A helical minibinder at the surface of a PsrA repressor-like domain

The starting design was a helical minibinder of 93 residues that lay with its second and third helices against the target, a PsrA tetracyclin repressor-like C-terminal domain-containing protein from Actinomycetes. Every structure and every verdict on binding described here was computed rather than measured.

Target sequence: MTAAASVNVAAVTTAFGGRSALIDALFARLMKPINDERARRYAALGGQPCVSDITRAFFEPLAVVNPEDGSATSALLRLLVTDPDTAPIDRLLRDPGIAQFDELLAQALSKLPAKDRVERIRHAVGTALSVTAWSKEENGLRPGRALNSLLAFINAGIAAPS

Starting design: SDEVEKLLKEMDEVIKDFEEDPNADPEEFIEKVFDIYKRIYDELQKNEVPDEVLAEVIDEILDILLDILKNGMKSEYIDKIQDLNIKIGGLLQ

Co-folded model of the target and the binder:
């Protein structure tokens, strides 16, 4: 009897492919409720959301969903960054929540070439990684001032002229 | 089954070493425990335990390890590991 999400036997058994695969499996499990919240927020966006609506829908769940998990998120991100076989931004970009974020940004920035959009997403994710991974506090990204400051920085970068 | 029991004893030693070290790193514990479960998995697969049963075991392992990472080590997680290890030992009976 499978739980709410069906267990994919192949995906679960690949977790034993090594240290990198374990880190990916644990990260995916931690991100599940965050990505569920992202999906709800994307569904609530209007037909033509602006960049600032899209980035808040993507980044705010990191701060508000299970805030008690912030230290675990920081620890997993540090494991990911210190993995000798990894390009950490590329691994974060494989998170399922990225695909719809990219699709929404493609619509909001329709004049921006896809290559430039991808690079701006990489910068935004890298900035959030820096804030989240290297906090020695209870959690890395907090709602309120810290989140709004991060979003203001990210929005300016993502929406910059080409 | 003798190899699985040997691996489960090795697991008990990892748990004991971690509990005796007040500065133990949960990330290091997770990696050591996972390495032993990887070897147990190989033995279960070699003994033709069905894939669906193996997937359930792996899923439970990942849930326990994530809980440890989230909350630190607690006796309830040790209990869950021990219960899982009993279940694993029974798979080859």
């Amino acid at each position: 009897m499978t739980a709410a999400a069906s267990v994919n036997v192949a995906a679960v058994t690949t977790a034993f492919g090594g240290r990198s695969a374990l880190i990916d499996a644990l990260f995916a499990r931690l991100m599940k409720p965050i990505n569920d919240e992202r999906a709800r927020r994307y569904a609530a966006l209007g037909g033509q959301p602006c960049v600032s609506d899209i980035t808040r829908a993507f980044f705010e769940p990191l701060a508000v969903v299970n805030p008690e998990d912030g230290s675990a998120t920081s620890a997993l991100l540090r494991l990911l960054v210190t993995d000798p076989d990894t390009a950490p931004i590329d691994r974060l970009l494989r998170d399922p929540g990225i695909a719809q974020f990219d699709e929404l940004l493609a619509q909001a920035l329709s004049k921006l070439p896809a290559k430039d959009r991808v690079e701006r997403i990489r910068h935004a994710v890298g900035t959030a990684l820096s804030v989240t991974a290297w906090s020695k506090e209870e959690n890395g990204l907090r709602p309120g001032r810290a989140l709004n400051s991060l979003l203001a920085f990210i929005n300016a970068g993502i929406a910059a002229p080409s | 089954s003798d190899e699985v029991e040997k691996l489960l004893k090795e697991m008990d030693e990892v748990i004991k070493d971690f509990e005796e070290d007040p500065n133990a790193d949960p990330e290091e514990f997770i990696e050591k425990v996972f390495d032993i479960y990887k070897r147990i998995y190989d033995e279960l697969q070699k003994n033709e335990v069905p894939d669906e049963v193996l997937a359930e075991v792996i899923d439970e392992i990942l849930d326990i390890l994530l809980d440890i990472l989230k909350n630190g080590m607690k006796s309830e997680y040790i209990d869950k590991i021990q219960d899982l290890n009993i279940k694993i030992g029974g798979l080859l009976q």

Binder residues F34, K38, Y41 and I58 gathered around target F16, while L62, L66 and L69 continued a nonpolar strip along helix 3. Salt bridges joined binder E31 to target R19, binder D59 and D63 to target R29, and binder K70 to target D69. Each candidate was made from, and compared with, the best design so far, called the parent. Below, residues belong to the binder unless marked as the target's.

The predicted outcome of F34H/Y37K for engagement of the target was essentially no change. On helix 2, H34 stayed against target L22 but exchanged target F16 for G18, while K37 leaned on target F16, which the tyrosine had only grazed. These shifts may have offset one another. The starting design remained the parent.

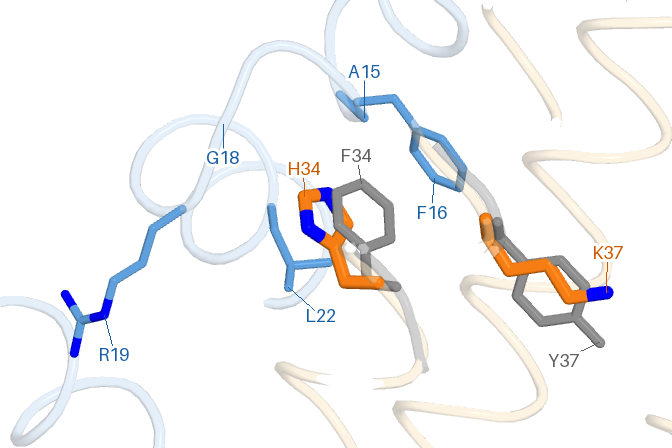
F34H/Y37K beside target A15, F16, G18, R19 and L22, with old side chains in gray, new ones in orange and target residues in blue. These views use one predicted model apiece and draw its polar contacts as dashes; the text counts only contacts that most of the models share.

E31H/I58V/L65I/K70M appeared in the modelling to impair binding. The candidate could not be placed reliably, so its new contacts were unknown. It removed the charges that had paired with target R19 and D69, a plausible cost, but it also altered helix 3 side chains near target F16 and L26. None of the edits was kept.

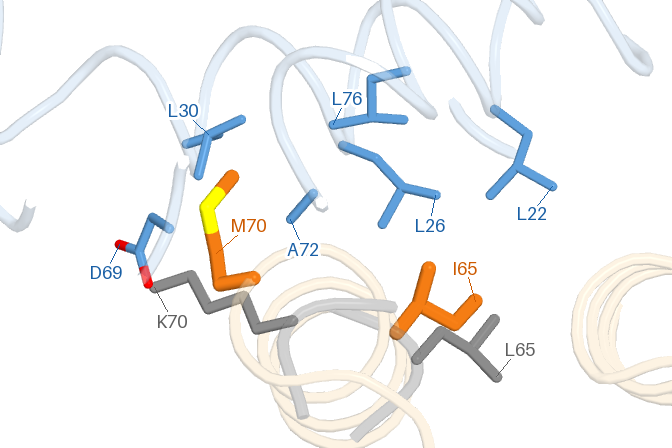
K70M and L65I, laid onto the parent's pose, near target L22, L26, D69 and A72.

For predicted binding, E31S/A55M/I58T was harmful, and again no dependable pose emerged. Serine could not reproduce the salt bridge to target R19, methionine added bulk where alanine had met target V9, and threonine brought a hydroxyl to the largely nonpolar patch of target V12, T13 and F16. Any of these might have contributed, and the parent stood.

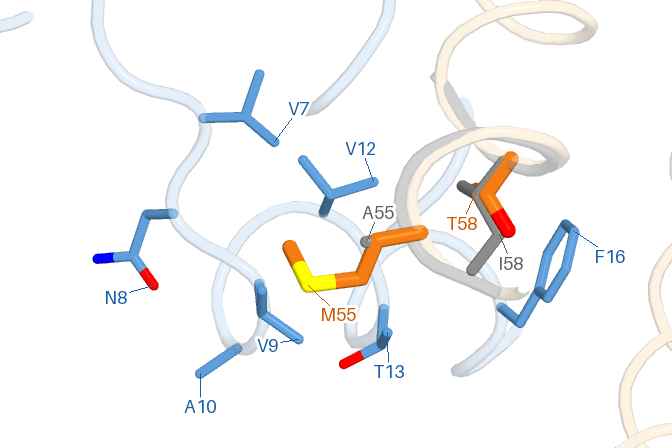
A55M and I58T, superimposed on the parent's pose, with target V9, V12, T13 and F16.

E27F/F34H/I58V, compared with the parent, was predicted to enhance affinity greatly. On helix 2, F27 replaced a charged side chain with a nonpolar ring against target L79. H34 preserved the contacts with target F16 and L22 and added a hydrogen bond to the backbone of target A15, which a phenylalanine ring cannot make. The smaller V58 still touched target V12 and F16 but no longer T13. Both F34H and I58V had appeared earlier without benefit, though with other partners, so the gain could not be assigned to one edit. This candidate became the parent.

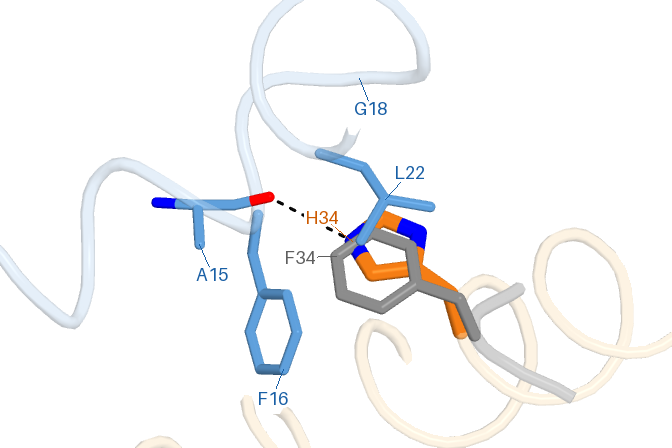
F34H among target A15, F16, G18 and L22.

The computed outcome of F27Y/V58I/L62E/K70R was a large loss, with no trustworthy placement on the target. L62 had rested against target A15, A25 and R29. Although glutamate can pair with arginine, a charge may have been poorly accommodated beside the alanines. The other edits could also have contributed, and all were dropped.

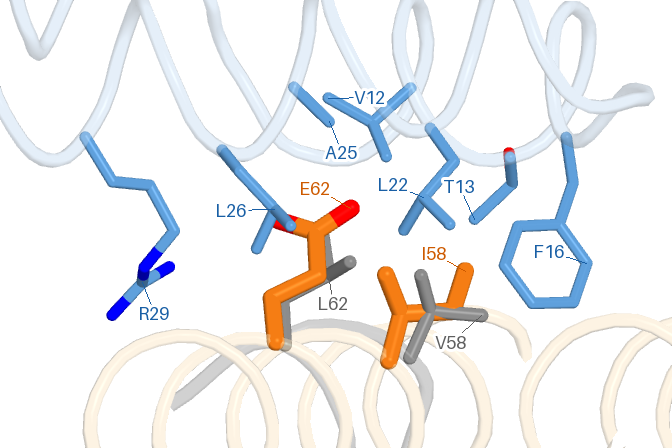
L62E and V58I with target V12, F16, A25 and R29.

F27E/H34A/A55D/D59E appeared to impair predicted binding severely. E27 left target L79 for A75 and formed a salt bridge with target R78, and E59 maintained the bridge to target R29. However, A34 retained only target L22, losing target F16 and the backbone hydrogen bond. D55 moved from target V9 to V12, and Y41 lost target T13. The new charge pair seemingly could not compensate for a weakened region around target F16, and the parent was retained.

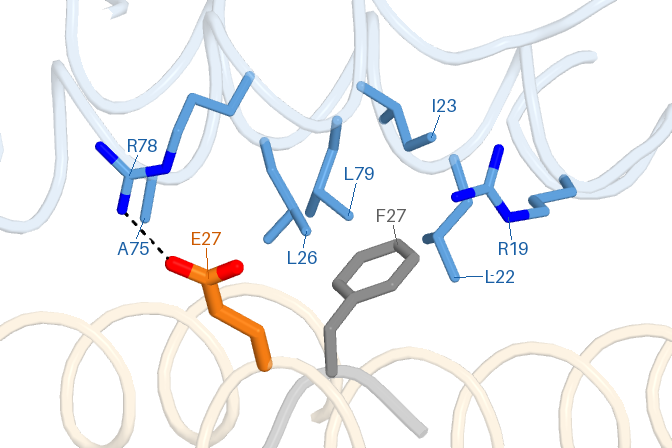
F27E near target A75, R78 and L79.

For modelled binding, H34K/A55D was very harmful, and the candidate's position was uncertain. Lysine replaced the compact ring that had fitted against target A15, F16 and L22, while aspartate put a charge where alanine had faced target V9. The same two positions had changed in the preceding candidate, suggesting that at least one was sensitive. Neither edit was carried forward.

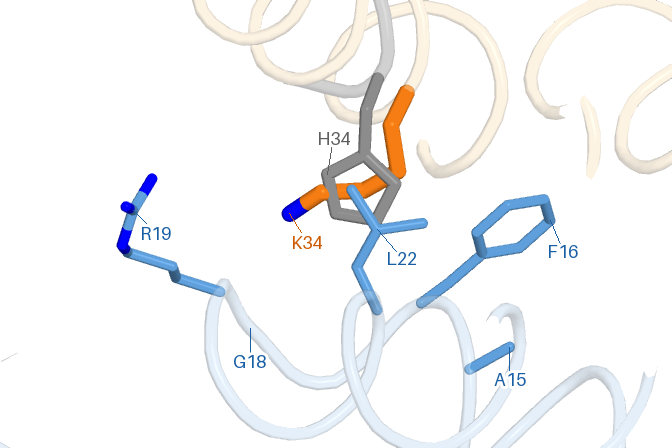
H34K with target A15, F16, R19 and L22.

E31D/L69V/N71Q/Q82K was predicted to enhance affinity over the parent. The shorter D31 preserved the salt bridge to target R19. On helix 3, V69 met target L79 where leucine had met target L76, and it made a backbone hydrogen bond with target R78. Q71 reached the backbone of target D69 with a hydrogen bond, whereas the shorter asparagine had no stable partner. Position 82, on helix 4, had no lasting contact before or after. F27 also gained target R78, and L62 gained target L26. The added polar contacts and packing plausibly helped together, and this candidate became the parent.

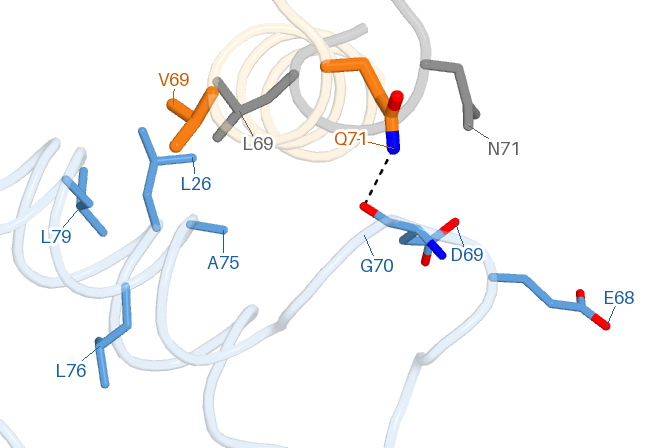
L69V and N71Q beside target D69, A75, L76 and L79.

The expected result of K38L/D59T/L62I/L66M for engagement of the target was a large loss. L38 still lay against target F16, but T59 gave up the salt bridge to target R29. I62 traded target A15 and L26 for F16, and M66 left target R29 and L30 for L26. Despite some new contacts elsewhere, H34 lost its hydrogen bond and F27 lost target R78 and T82. Disturbing helix 3 around target R29 may thus have unsettled helix 2 as well. The edits were discarded.

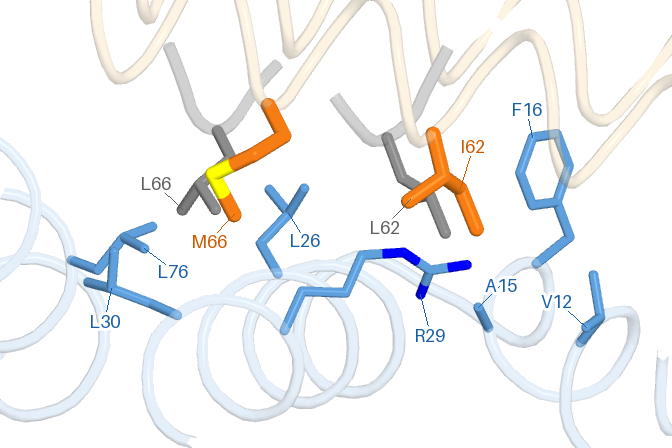
L62I and L66M with target A15, F16, L26, R29 and L30.

I30V/D31S/K70R appeared to weaken computed binding. V30 lost a marginal contact with target L22, and S31 offered target R19 a hydrogen bond in place of a salt bridge. R70 stayed against target A75 but, despite its positive charge, kept neither the bridge to target D69 nor the backbone hydrogen bond with target R78. Poorer charge pairing was a likely explanation, and the parent was unchanged.

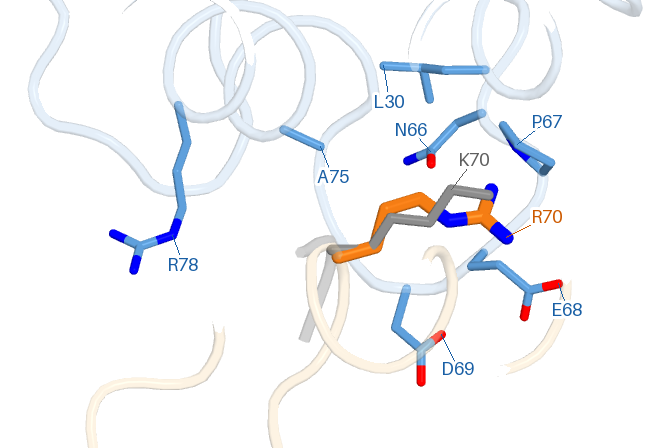
K70R near target E68, D69, A75 and R78.

For predicted binding, F27V/D31L/L62W/Q71M was strongly detrimental, leaving no reliable model of the complex. The edits removed the acid paired with target R19 and the amide bonded to target D69, shrank the side chain beside target R78 and T82, and put a bulky ring where leucine had fitted among target A15, L26 and R29. Lost polar contacts and crowding were both possible causes. Nothing was retained.

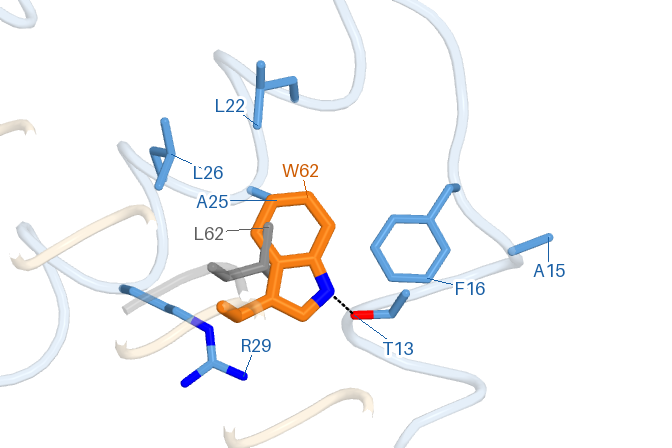
L62W among target A15, A25, L26 and R29.

H34N/K38V/Y41L/V58F, relative to the parent, was predicted to reduce affinity sharply. All these positions had touched target F16. V38 and L41 still did, but N34 kept only target L22 and F58 only target V12. The binder shifted, separating F27 from target R78 and T82 and A55 from target V9. The fit around target F16 seemed to depend on shape as well as hydrophobicity, and the parent stayed.

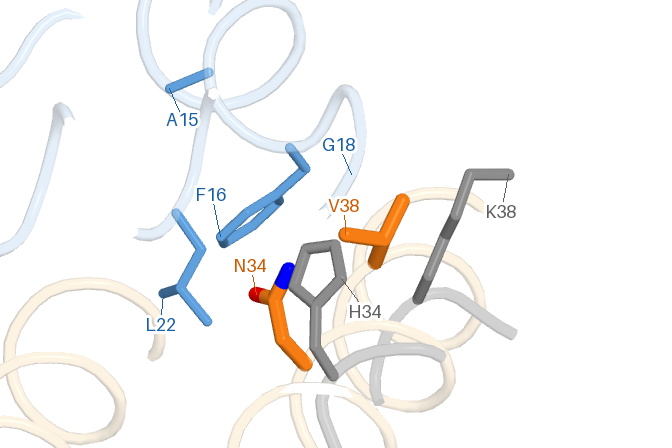
H34N and K38V beside target A15, F16, G18 and L22.

The modelled outcome of D31E/Q71L was a loss. E31 still formed the salt bridge with target R19, whereas L71 could not replace the glutamine's hydrogen bond to target D69 and found no stable contact. F27 lost target R78 and T82, and L62 lost target L26, although V69 and K70 picked up other contacts. Either the missing amide or the longer acid might have been responsible, and neither edit was kept.

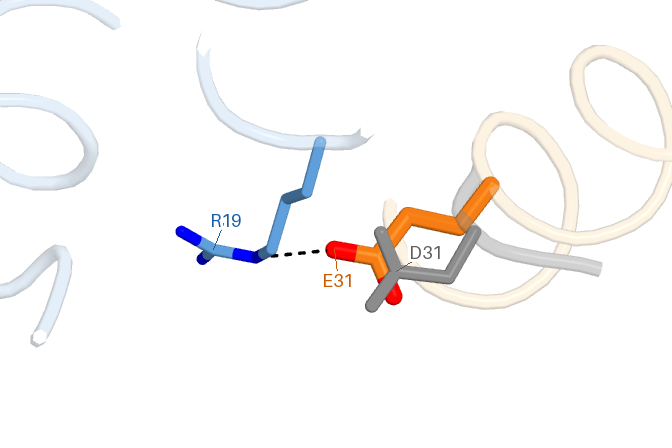
D31E and target R19.

F27Q/Y41F appeared to have little effect on predicted binding. Q27 held target T82 but not R78, and F41 covered target T13 and F16 as tyrosine had. D51 gained target V9, and L66 gained target L26. This suggested that neither the hydroxyl at 41 nor the ring at 27 was essential in this setting. The parent was not replaced.

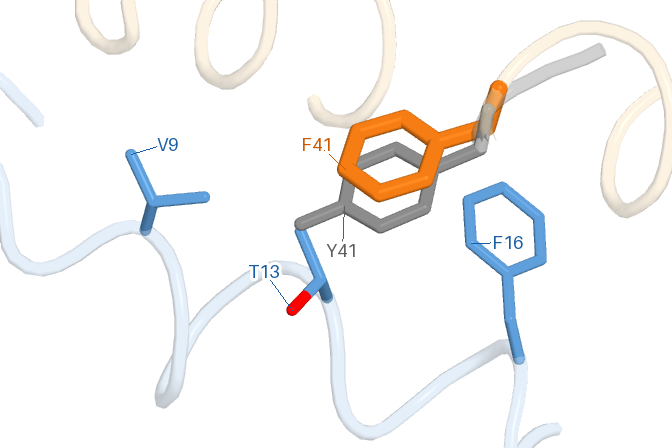
Y41F with target V9, T13 and F16.

For computed binding, E5D/Y37S was beneficial. Position 5, on helix 1, made no persistent contact with the target in either form, and S37, on helix 2, touched target F16 as the tyrosine had. The contacts did not explain the gain. Both edits were carried forward.

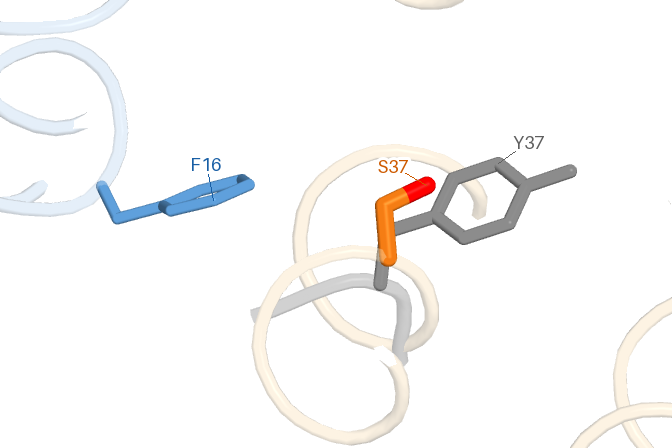
Y37S beside target F16.

F27N/Y41Q, compared with this new parent, was predicted to reduce affinity. F27 had lain against target R78, L79 and T82, whereas N27 only brushed T82. Q41 hydrogen-bonded to the backbone of target T13 but gave up the ring's packing against target T13 and F16, and H34 lost its bond to target A15. Beside the neutral result of F27Q/Y41F, this was consistent with a need for an aromatic ring at 41, although the short asparagine at 27 could also have mattered. The edits were not kept.

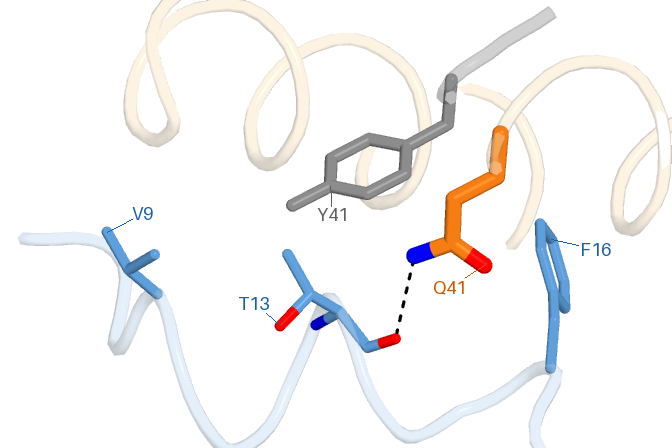
Y41Q with target V9, T13 and F16.

The best design overall was therefore the one produced by E5D/Y37S, which differed from the start by E5D/E27F/E31D/F34H/Y37S/I58V/L69V/N71Q/Q82K. It was predicted to bind far better than the starting design, and its interface was modelled with confidence.

Final design: SDEVDKLLKEMDEVIKDFEEDPNADPFEFIDKVHDISKRIYDELQKNEVPDEVLAEVVDEILDILLDIVKQGMKSEYIDKIKDLNIKIGGLLQ

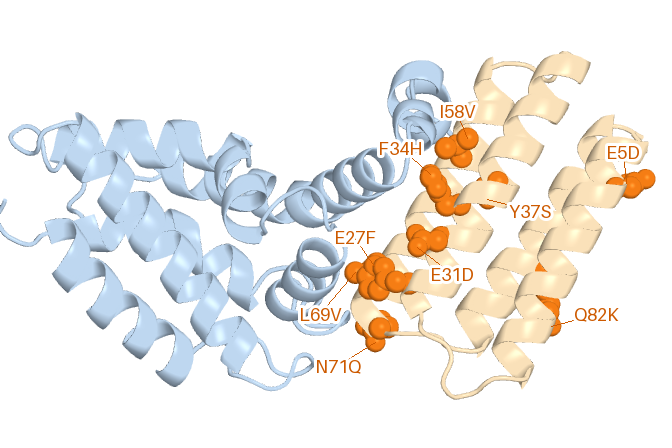
The whole final complex, with the target in pale blue, the binder in pale orange and side chains that differ from the start as orange spheres.

Because edits always came in groups, the preferences at single positions remained inferences. The predictions favored a close fit around target F16, formed by a histidine at 34 able to bond to the backbone of target A15, an aromatic ring at 41, and S37, K38 and V58. Along helix 3, they favored a small alanine at 55 against target V7 and V9, leucines at 62 and 66 beside target R29, and valine at 69 against target A75 and L79. Phenylalanine at 27 covered target R78, L79 and T82, though glutamine was tolerated there.

Around this packing, the predictions favored matched polar groups: aspartate at 31 for target R19, acids at 59 and 63 for target R29 (the latter never varied), and lysine at 70 and glutamine at 71 for target D69. The changes to avoid, each seen only in candidates with poorer predicted binding, were removing the charge at 31, 59 or 70, lengthening K70 to arginine, replacing H34, L62 or Q71, losing the ring at 41, and adding bulk or charge at 55.